Designing a helical minibinder against a Spo0A homolog

The target is a stage 0 sporulation protein A homolog from Eubacteriales, possibly a single domain of the full protein.

Target sequence: MEKKLILLVDDDLPYLKMIRGSLVRKYRVIPAVSGAHAVSIATVVKPDLILLDYLMPEMDGSQVLRELRKHEETADIPVMFLTGKNDAPSVHKVMEDHPAGYILKSMKIQEIMSIVDRQMGYVEYENDPDFQRD

The starting binder, of 67 residues: MSEELEKVEEEIEILEEIIEDIEELIRALRRKGSAEARRQARRLQRDVNDLERRLREARRRREELRQ

Computed backbone of the complex, before any changes:
Amino acid sequence: MEKKLILLVDDDLPYLKMIRGSLVRKYRVIPAVSGAHAVSIATVVKPDLILLDYLMPEMDGSQVLRELRKHEETADIPVMFLTGKNDAPSVHKVMEDHPAGYILKSMKIQEIMSIVDRQMGYVEYENDPDFQRD
Amino acid sequence: MSEELEKVEEEIEILEEIIEDIEELIRALRRKGSAEARRQARRLQRDVNDLERRLREARRRREELRQ
Repeated sequence: MEKKLILLVDDDLPYLKMIRGSLVRKYRVIPAVSGAHAVSIATVVKPDLILLDYLMPEMDGSQVLRELRKHEETADIPVMFLTGKNDAPSVHKVMEDHPAGYILKSMKIQEIMSIVDRQMGYVEYENDPDFQRD
Repeated sequence: MSEELEKVEEEIEILEEIIEDIEELIRALRRKGSAEARRQARRLQRDVNDLERRLREARRRREELRQ
């Protein structure tokens, strides 16, 4: 069974390790520690979702998203921003780049996983009234 | 000991893991051998080189904090 692939981009290595540890239970995860690395890796692996830190040194999340959109092979990959409490441009500012959405880094890991699952199309069919269960 | 030392140890661990992941991608691209795969492998090799510099810096920082 092939798991969907997430490119996880953050220059805060302890945070990156923690989130990757939760995601790998359901998804394949490739980490990137800078915006430039993220662009390089995305062109090779073409992930199903990019989780992208908004504030990074040198090449921030907005710049990464704009760079990805310059190339047809990566332009349609959904991108969700990861935002810290102190990164707080308004939701308006973050959404000006038209990402697929955003995630607050202060959220509990269960909330983050729920948001990622919804973006990836994971649906618990046991709550679907049209389905017959054992 | 210190919170700084713990942070550096974690950085080293994750940098080593990331380098391994990217090196596996490079090996797969080199097995493909196409002109595009070779270009992609070269770009990823530059990423590995950047990460290796960062890993060496983290290892030096670890040694300073141990002394």

The site on the target takes in a helix bearing L13, P14, K17 and R20, a strand with I30 and P31, the loop residue V33, and another helix bearing H37, S40, I41, T43, V44 and V45. The binder lays two helices across it. All structures and outcomes here come from computation, with no affinity measured. Each candidate is made from the running best and compared with it.

We begin with D21→I in the binder's first helix, and predicted engagement of the target intensifies. The aspartate formed a salt bridge with target R20, whereas isoleucine rests against target I30 and P31. Covering that nonpolar strand seems to be worth more than an ion pair, which must compete with water. The swap is carried forward.

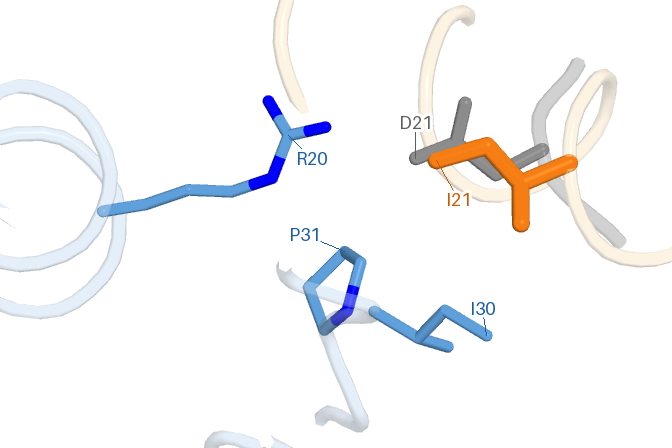
D21→I beside target R20, I30 and P31, with the old side chain gray, the new one orange and target residues blue, as in all close-ups. In every panel, a dashed line is a polar contact in that particular model; a bond that most other predictions lack is treated as absent in the text.

With L51→Q in the second helix, the binder may well bind far less avidly, by prediction. Leucine lay against target V33 and H37. Glutamine hydrogen-bonds to H37 but leaves V33, and a polar amide is probably a poor substitute for that hydrophobic cover. Leucine stays.

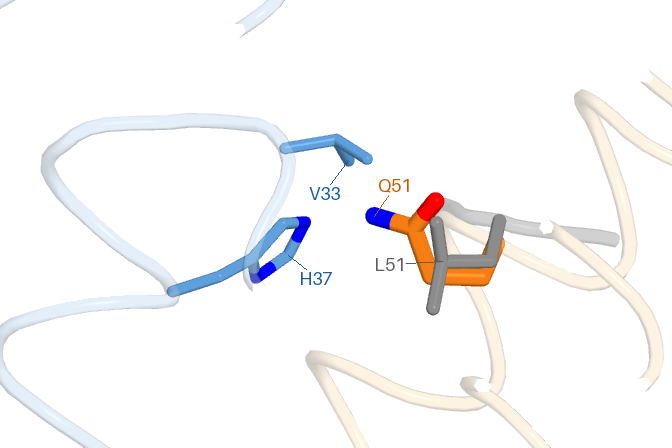
L51→Q with target V33 and H37.

The next candidate pairs Q40→R with D47→S, both in the second helix, and the computed effect is strongly unfavorable. The arginine keeps its contact with target V44 and gains a salt bridge to target E73, but sits near the like charge of target K46. The serine still touches target H37 but lacks the aspartate's hydrogen bond to target S40. Either swap could be responsible, and neither is kept.

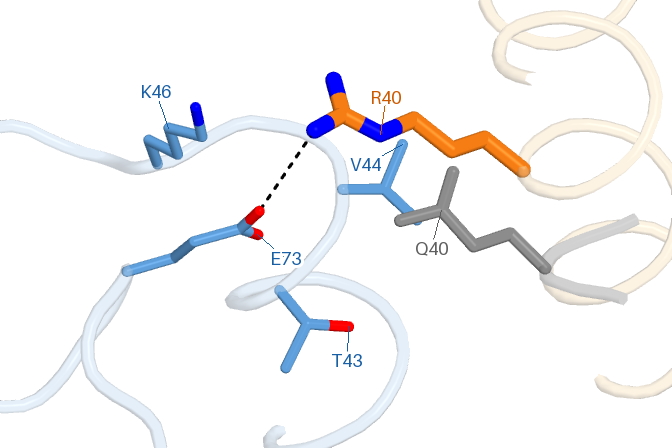
Q40→R with target T43, V44, K46 and E73.

Modelled engagement strengthens with L29→Y, toward the end of the first helix. Like the leucine, tyrosine contacts target V44, and it adds a hydrogen bond to that residue's backbone. The broader ring may cover this spot better, though the salt bridges also shift: binder E17 moves from target R20 to K17, which binder E10 releases. The tyrosine joins the running best.

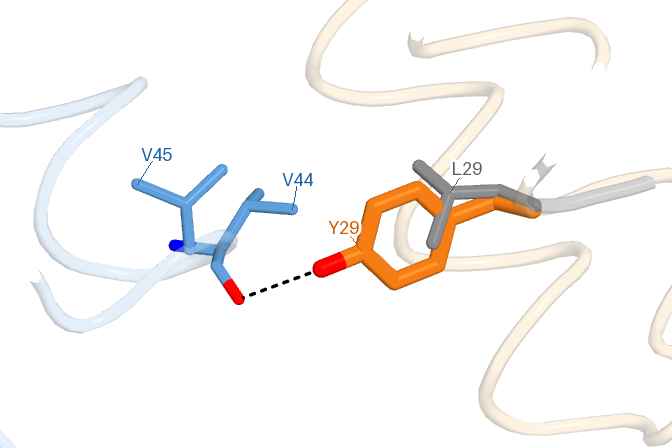
L29→Y near target V44 and V45, with the old binder laid onto the new pose.

Given E17→A and I21→L together, the binder is expected to bind far less avidly. Before the swaps, the glutamate paired with target K17 and the isoleucine had settled against target R20 and P31. Now the binder cannot be placed reliably, so there are no new contacts to read. The lost charge or leucine's different branching could be at fault, and both swaps are dropped.

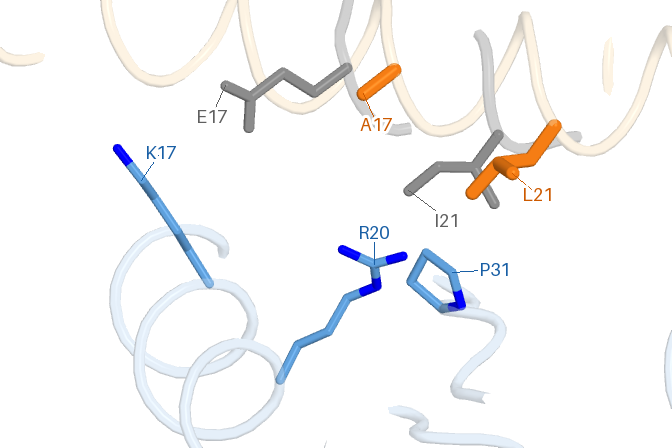
I21→L and E17→A with target K17, R20 and P31.

For R43→Q with D47→V, in the second helix, the predicted effect is favorable. Glutamine retains the arginine's contact with target V44 and adds hydrogen bonds to target T43 and the backbone of target S40. Valine gives up the aspartate's hydrogen bond to S40 but lies against both target H37 and I41. A neutral amide beside polar groups and a hydrophobe beside I41 each make chemical sense, though I cannot divide the credit. Both are carried forward.

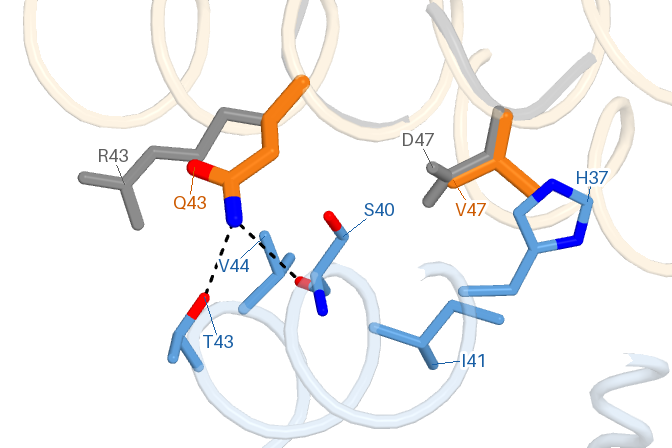
R43→Q and D47→V with target H37, S40, I41, T43 and V44.

Computed engagement wanes sharply when E10→D is combined with V47→A. Both shorten a side chain: the aspartate, in the first helix, no longer holds the glutamate's contact with target P14, and the alanine touches target H37 without reaching I41. Uncovering I41 is a plausible cost, but the pair does not isolate it. The running best stands.

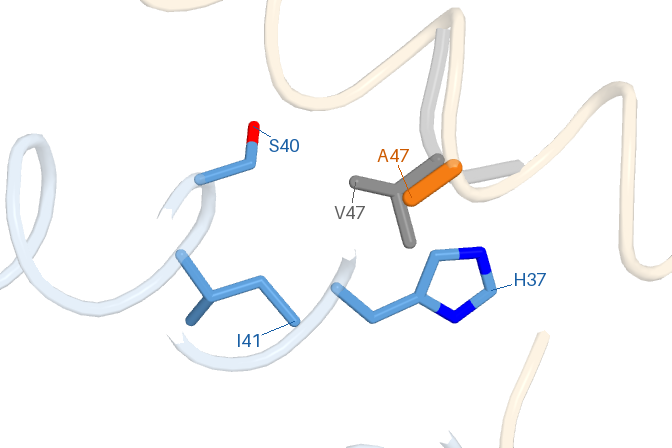
V47→A with target H37, S40 and I41.

With E11→W and I21→W, both in the first helix, the model suggests much less avid binding. Tryptophan 11 touches target L13, as the glutamate did. Tryptophan 21 meets target I30 in place of R20 and P31, and the salt bridge from binder E17 to target K17 disappears. The bulky rings may disturb how the helix sits, although I cannot say which matters more. Neither is kept.

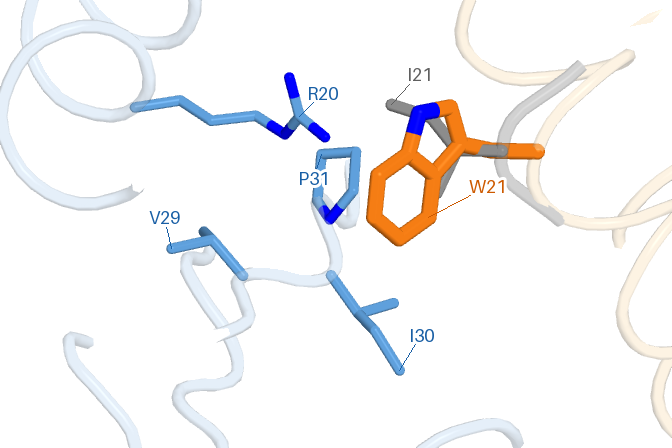
I21→W with target R20, V29, I30 and P31.

V47→K on its own is predicted to be strongly unfavorable. Valine sat against target H37 and I41, and with lysine there no dependable model of the complex emerges. Presumably a long, positively charged side chain is hard to accommodate in this close, largely nonpolar spot. Valine stays.

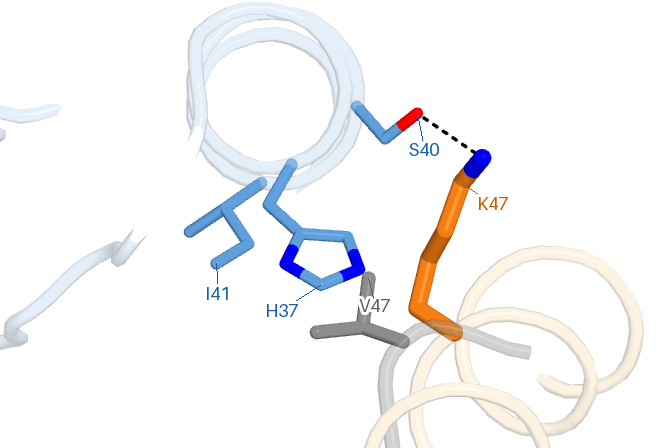
V47→K with target H37, S40 and I41.

Predicted engagement persists essentially unchanged with I21→V. Valine, one carbon smaller, keeps the contact with target P31 and lets go of R20. That suggests a compact, beta-branched group over P31 supplies most of what this position offers. With no gain, the running best keeps isoleucine.

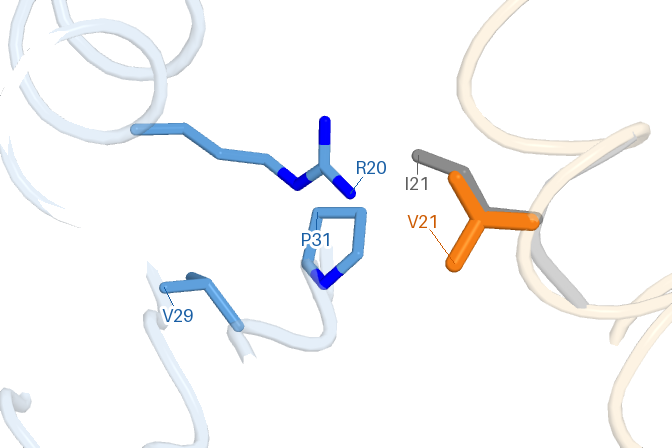
I21→V with target R20, V29 and P31.

With V47→I, the binder may well bind much as before, according to the model. Isoleucine holds target H37 and I41 and also reaches target S40. Binder Q43 gains a further hydrogen bond to S40, while binder L44 loses touch with I41. There seems to be room for the extra carbon but little profit in it, so valine remains.

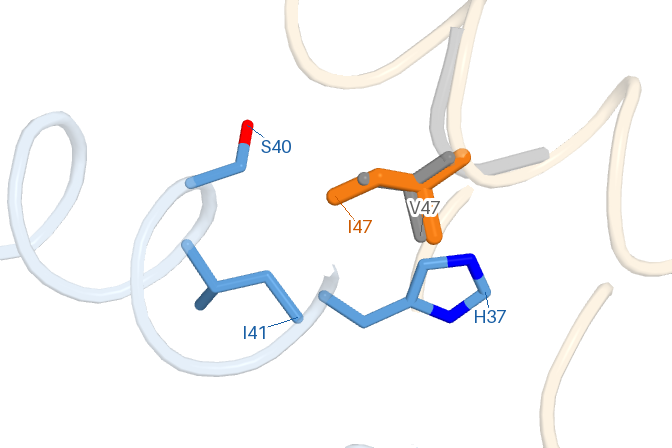
V47→I with target H37, S40 and I41.

The candidate with Y29→F and L44→A has an unfavorable computed effect. Phenylalanine still lies on target V44 but has no hydroxyl for the backbone hydrogen bond. In the second helix, leucine 44 bridged target I41 and V44, and alanine makes no lasting contact at all. Either loss could account for the decline, and both swaps are set aside.

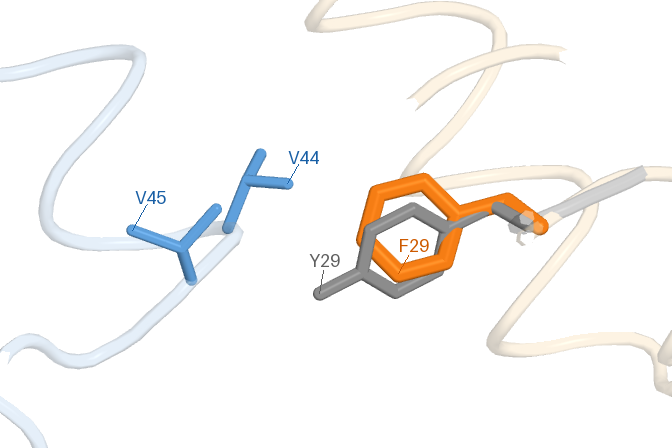
Y29→F with target V44 and V45.

Modelled engagement holds steady with E17→P. The salt bridge to target K17 goes, and proline forms no stable contact in its place. That ion pair therefore looks dispensable, which shifts suspicion toward leucine 21 in the earlier E17→A, I21→L candidate. Proline usually strains a helix, and the contacts do not explain why it passes here. It is not adopted.

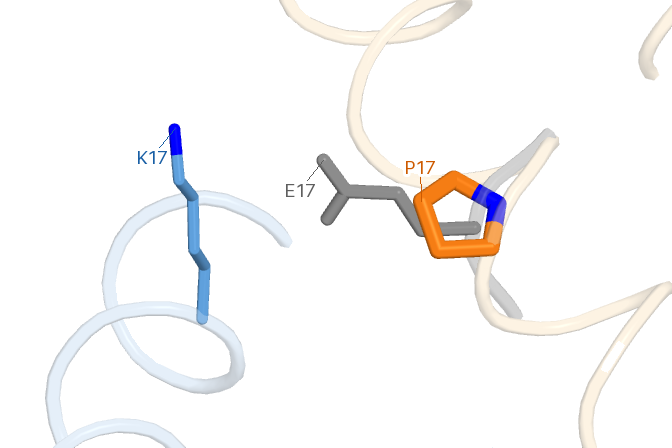
E17→P with target K17.

With E10→R and Q40→E, the binder is expected to bind about as avidly as before. The arginine only grazes target P14, where the glutamate made proper contact, and the new glutamate at 40 touches target V44 just as glutamine did. Both positions appear tolerant of a change in charge, unless the effects cancel. The running best is unchanged.

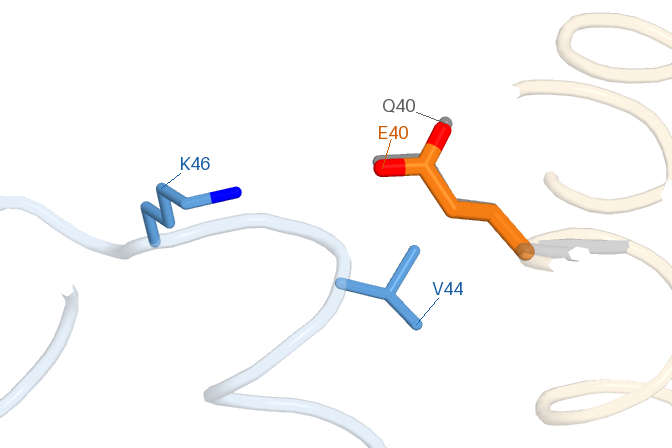
Q40→E with target V44 and K46.

For I18→S with V47→F, the prediction is strongly unfavorable. Isoleucine 18, in the first helix, covered target P31, and valine 47 met target H37 and I41. The variant has no trustworthy placement on the target. Serine may leave P31 bare, or phenylalanine may be too large for its space, or both. Neither swap is kept.

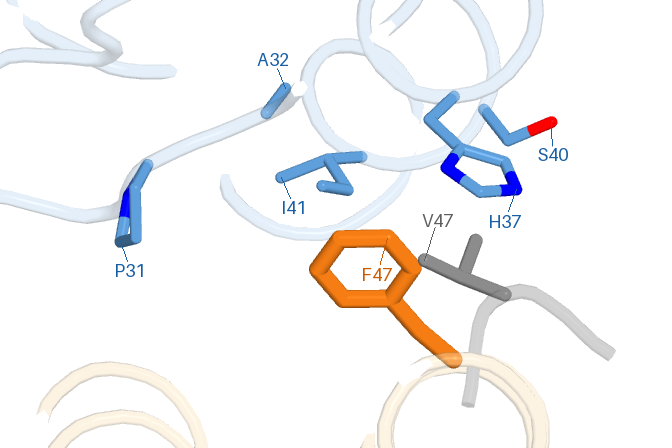
V47→F with target P31, A32, H37, S40 and I41.

Predicted engagement wanes with I21→D and Q40→W. The aspartate restores the original salt bridge to target R20 at the expense of the P31 contact. Tryptophan touches target V44, as glutamine did, while binder Y29 loses its hydrogen bond to that residue's backbone. The result agrees with the earlier preference for isoleucine over aspartate, though the tryptophan may contribute. Both are dropped.

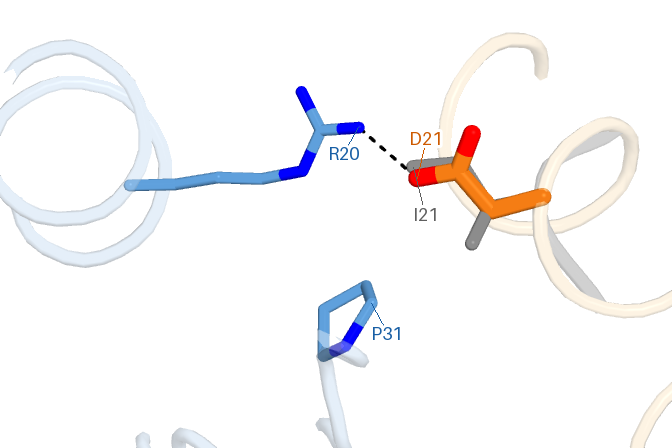
I21→D with target R20 and P31.

With Q40→E alone, modelled binding should be much as before. The contact with target V44 is preserved, and no salt bridge to nearby target K46 appears. Since this swap is neutral by itself, E10→R was probably close to neutral too. Glutamine stays.

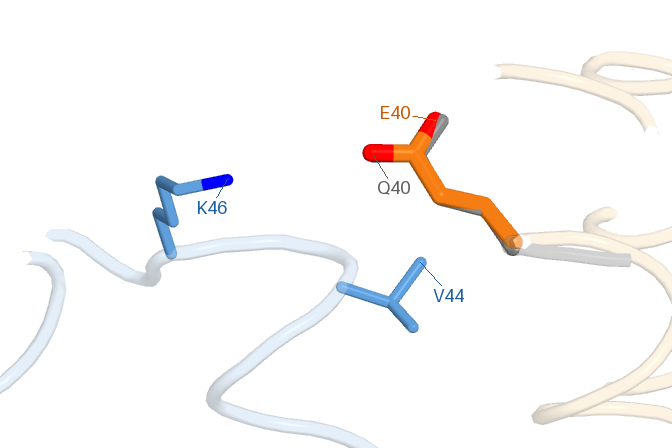
Q40→E with target V44 and K46.

The computed effect of Q40→F is neutral. Phenylalanine takes over glutamine's contact with target V44 and finds no new partner. An amide, an acid and an aromatic ring all serve about equally, suggesting that this position lies at a forgiving edge of the interface. The swap is not kept.

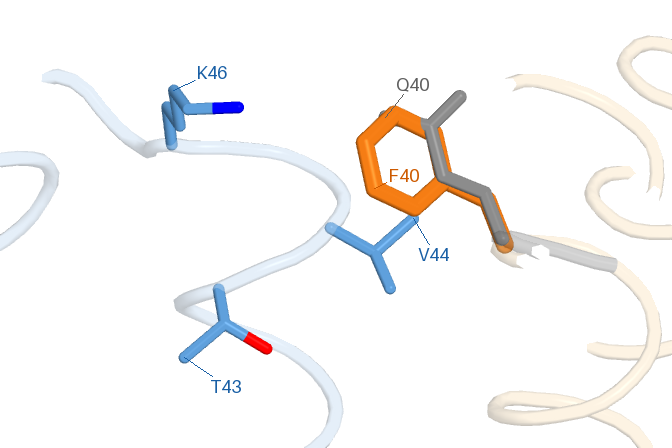
Q40→F with target T43, V44 and K46.

Expected engagement remains about level with Y29→W. Tryptophan gives up the hydrogen bond to the backbone of target V44, but rests on both V44 and V45. Broader coverage may make up for the bond, which is evidently not essential in the model. Tyrosine stays.

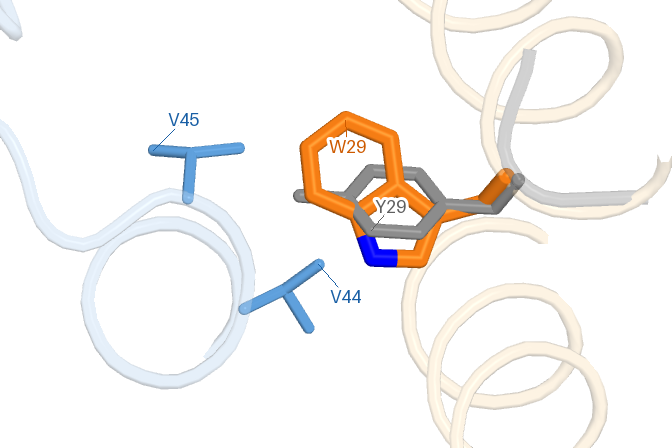
Y29→W with target V44 and V45.

The overall best is the sixth candidate, carrying D21→I, L29→Y, R43→Q and D47→V. Its modelled interface is confident, and its predicted binding is far better than that of the starting design.

Final sequence: MSEELEKVEEEIEILEEIIEIIEELIRAYRRKGSAEARRQARQLQRVVNDLERRLREARRRREELRQ

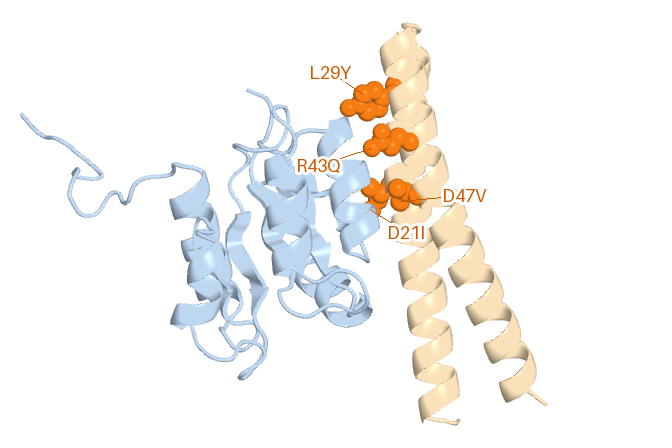
The final complex, with the target pale blue, the binder pale orange and the side chains that differ from the start as orange spheres.

For this target, the predictions favor well-fitted nonpolar contacts over salt bridges. On the binder's first helix, they favor isoleucine or valine at 21 over target P31, and tyrosine or tryptophan at 29 against target V44. On the second, they favor valine or isoleucine at 47 against target H37 and I41, and leucine at 51 over target V33 and H37. Binder Q43, hydrogen-bonded to target S40 and T43, and the hydrophobic binder residues I18 and L44 look worth keeping, though each was changed only as part of a pair. Binder positions 10, 17 and 40 appear more permissive.

The predictions argue most directly against lysine at 47, glutamine at 51 and aspartate at 21. With less certainty, because the swaps came in pairs, they also discourage leucine or tryptophan at 21, and serine, alanine or phenylalanine at 47. At those two positions, the models favor a compact, beta-branched hydrophobic side chain.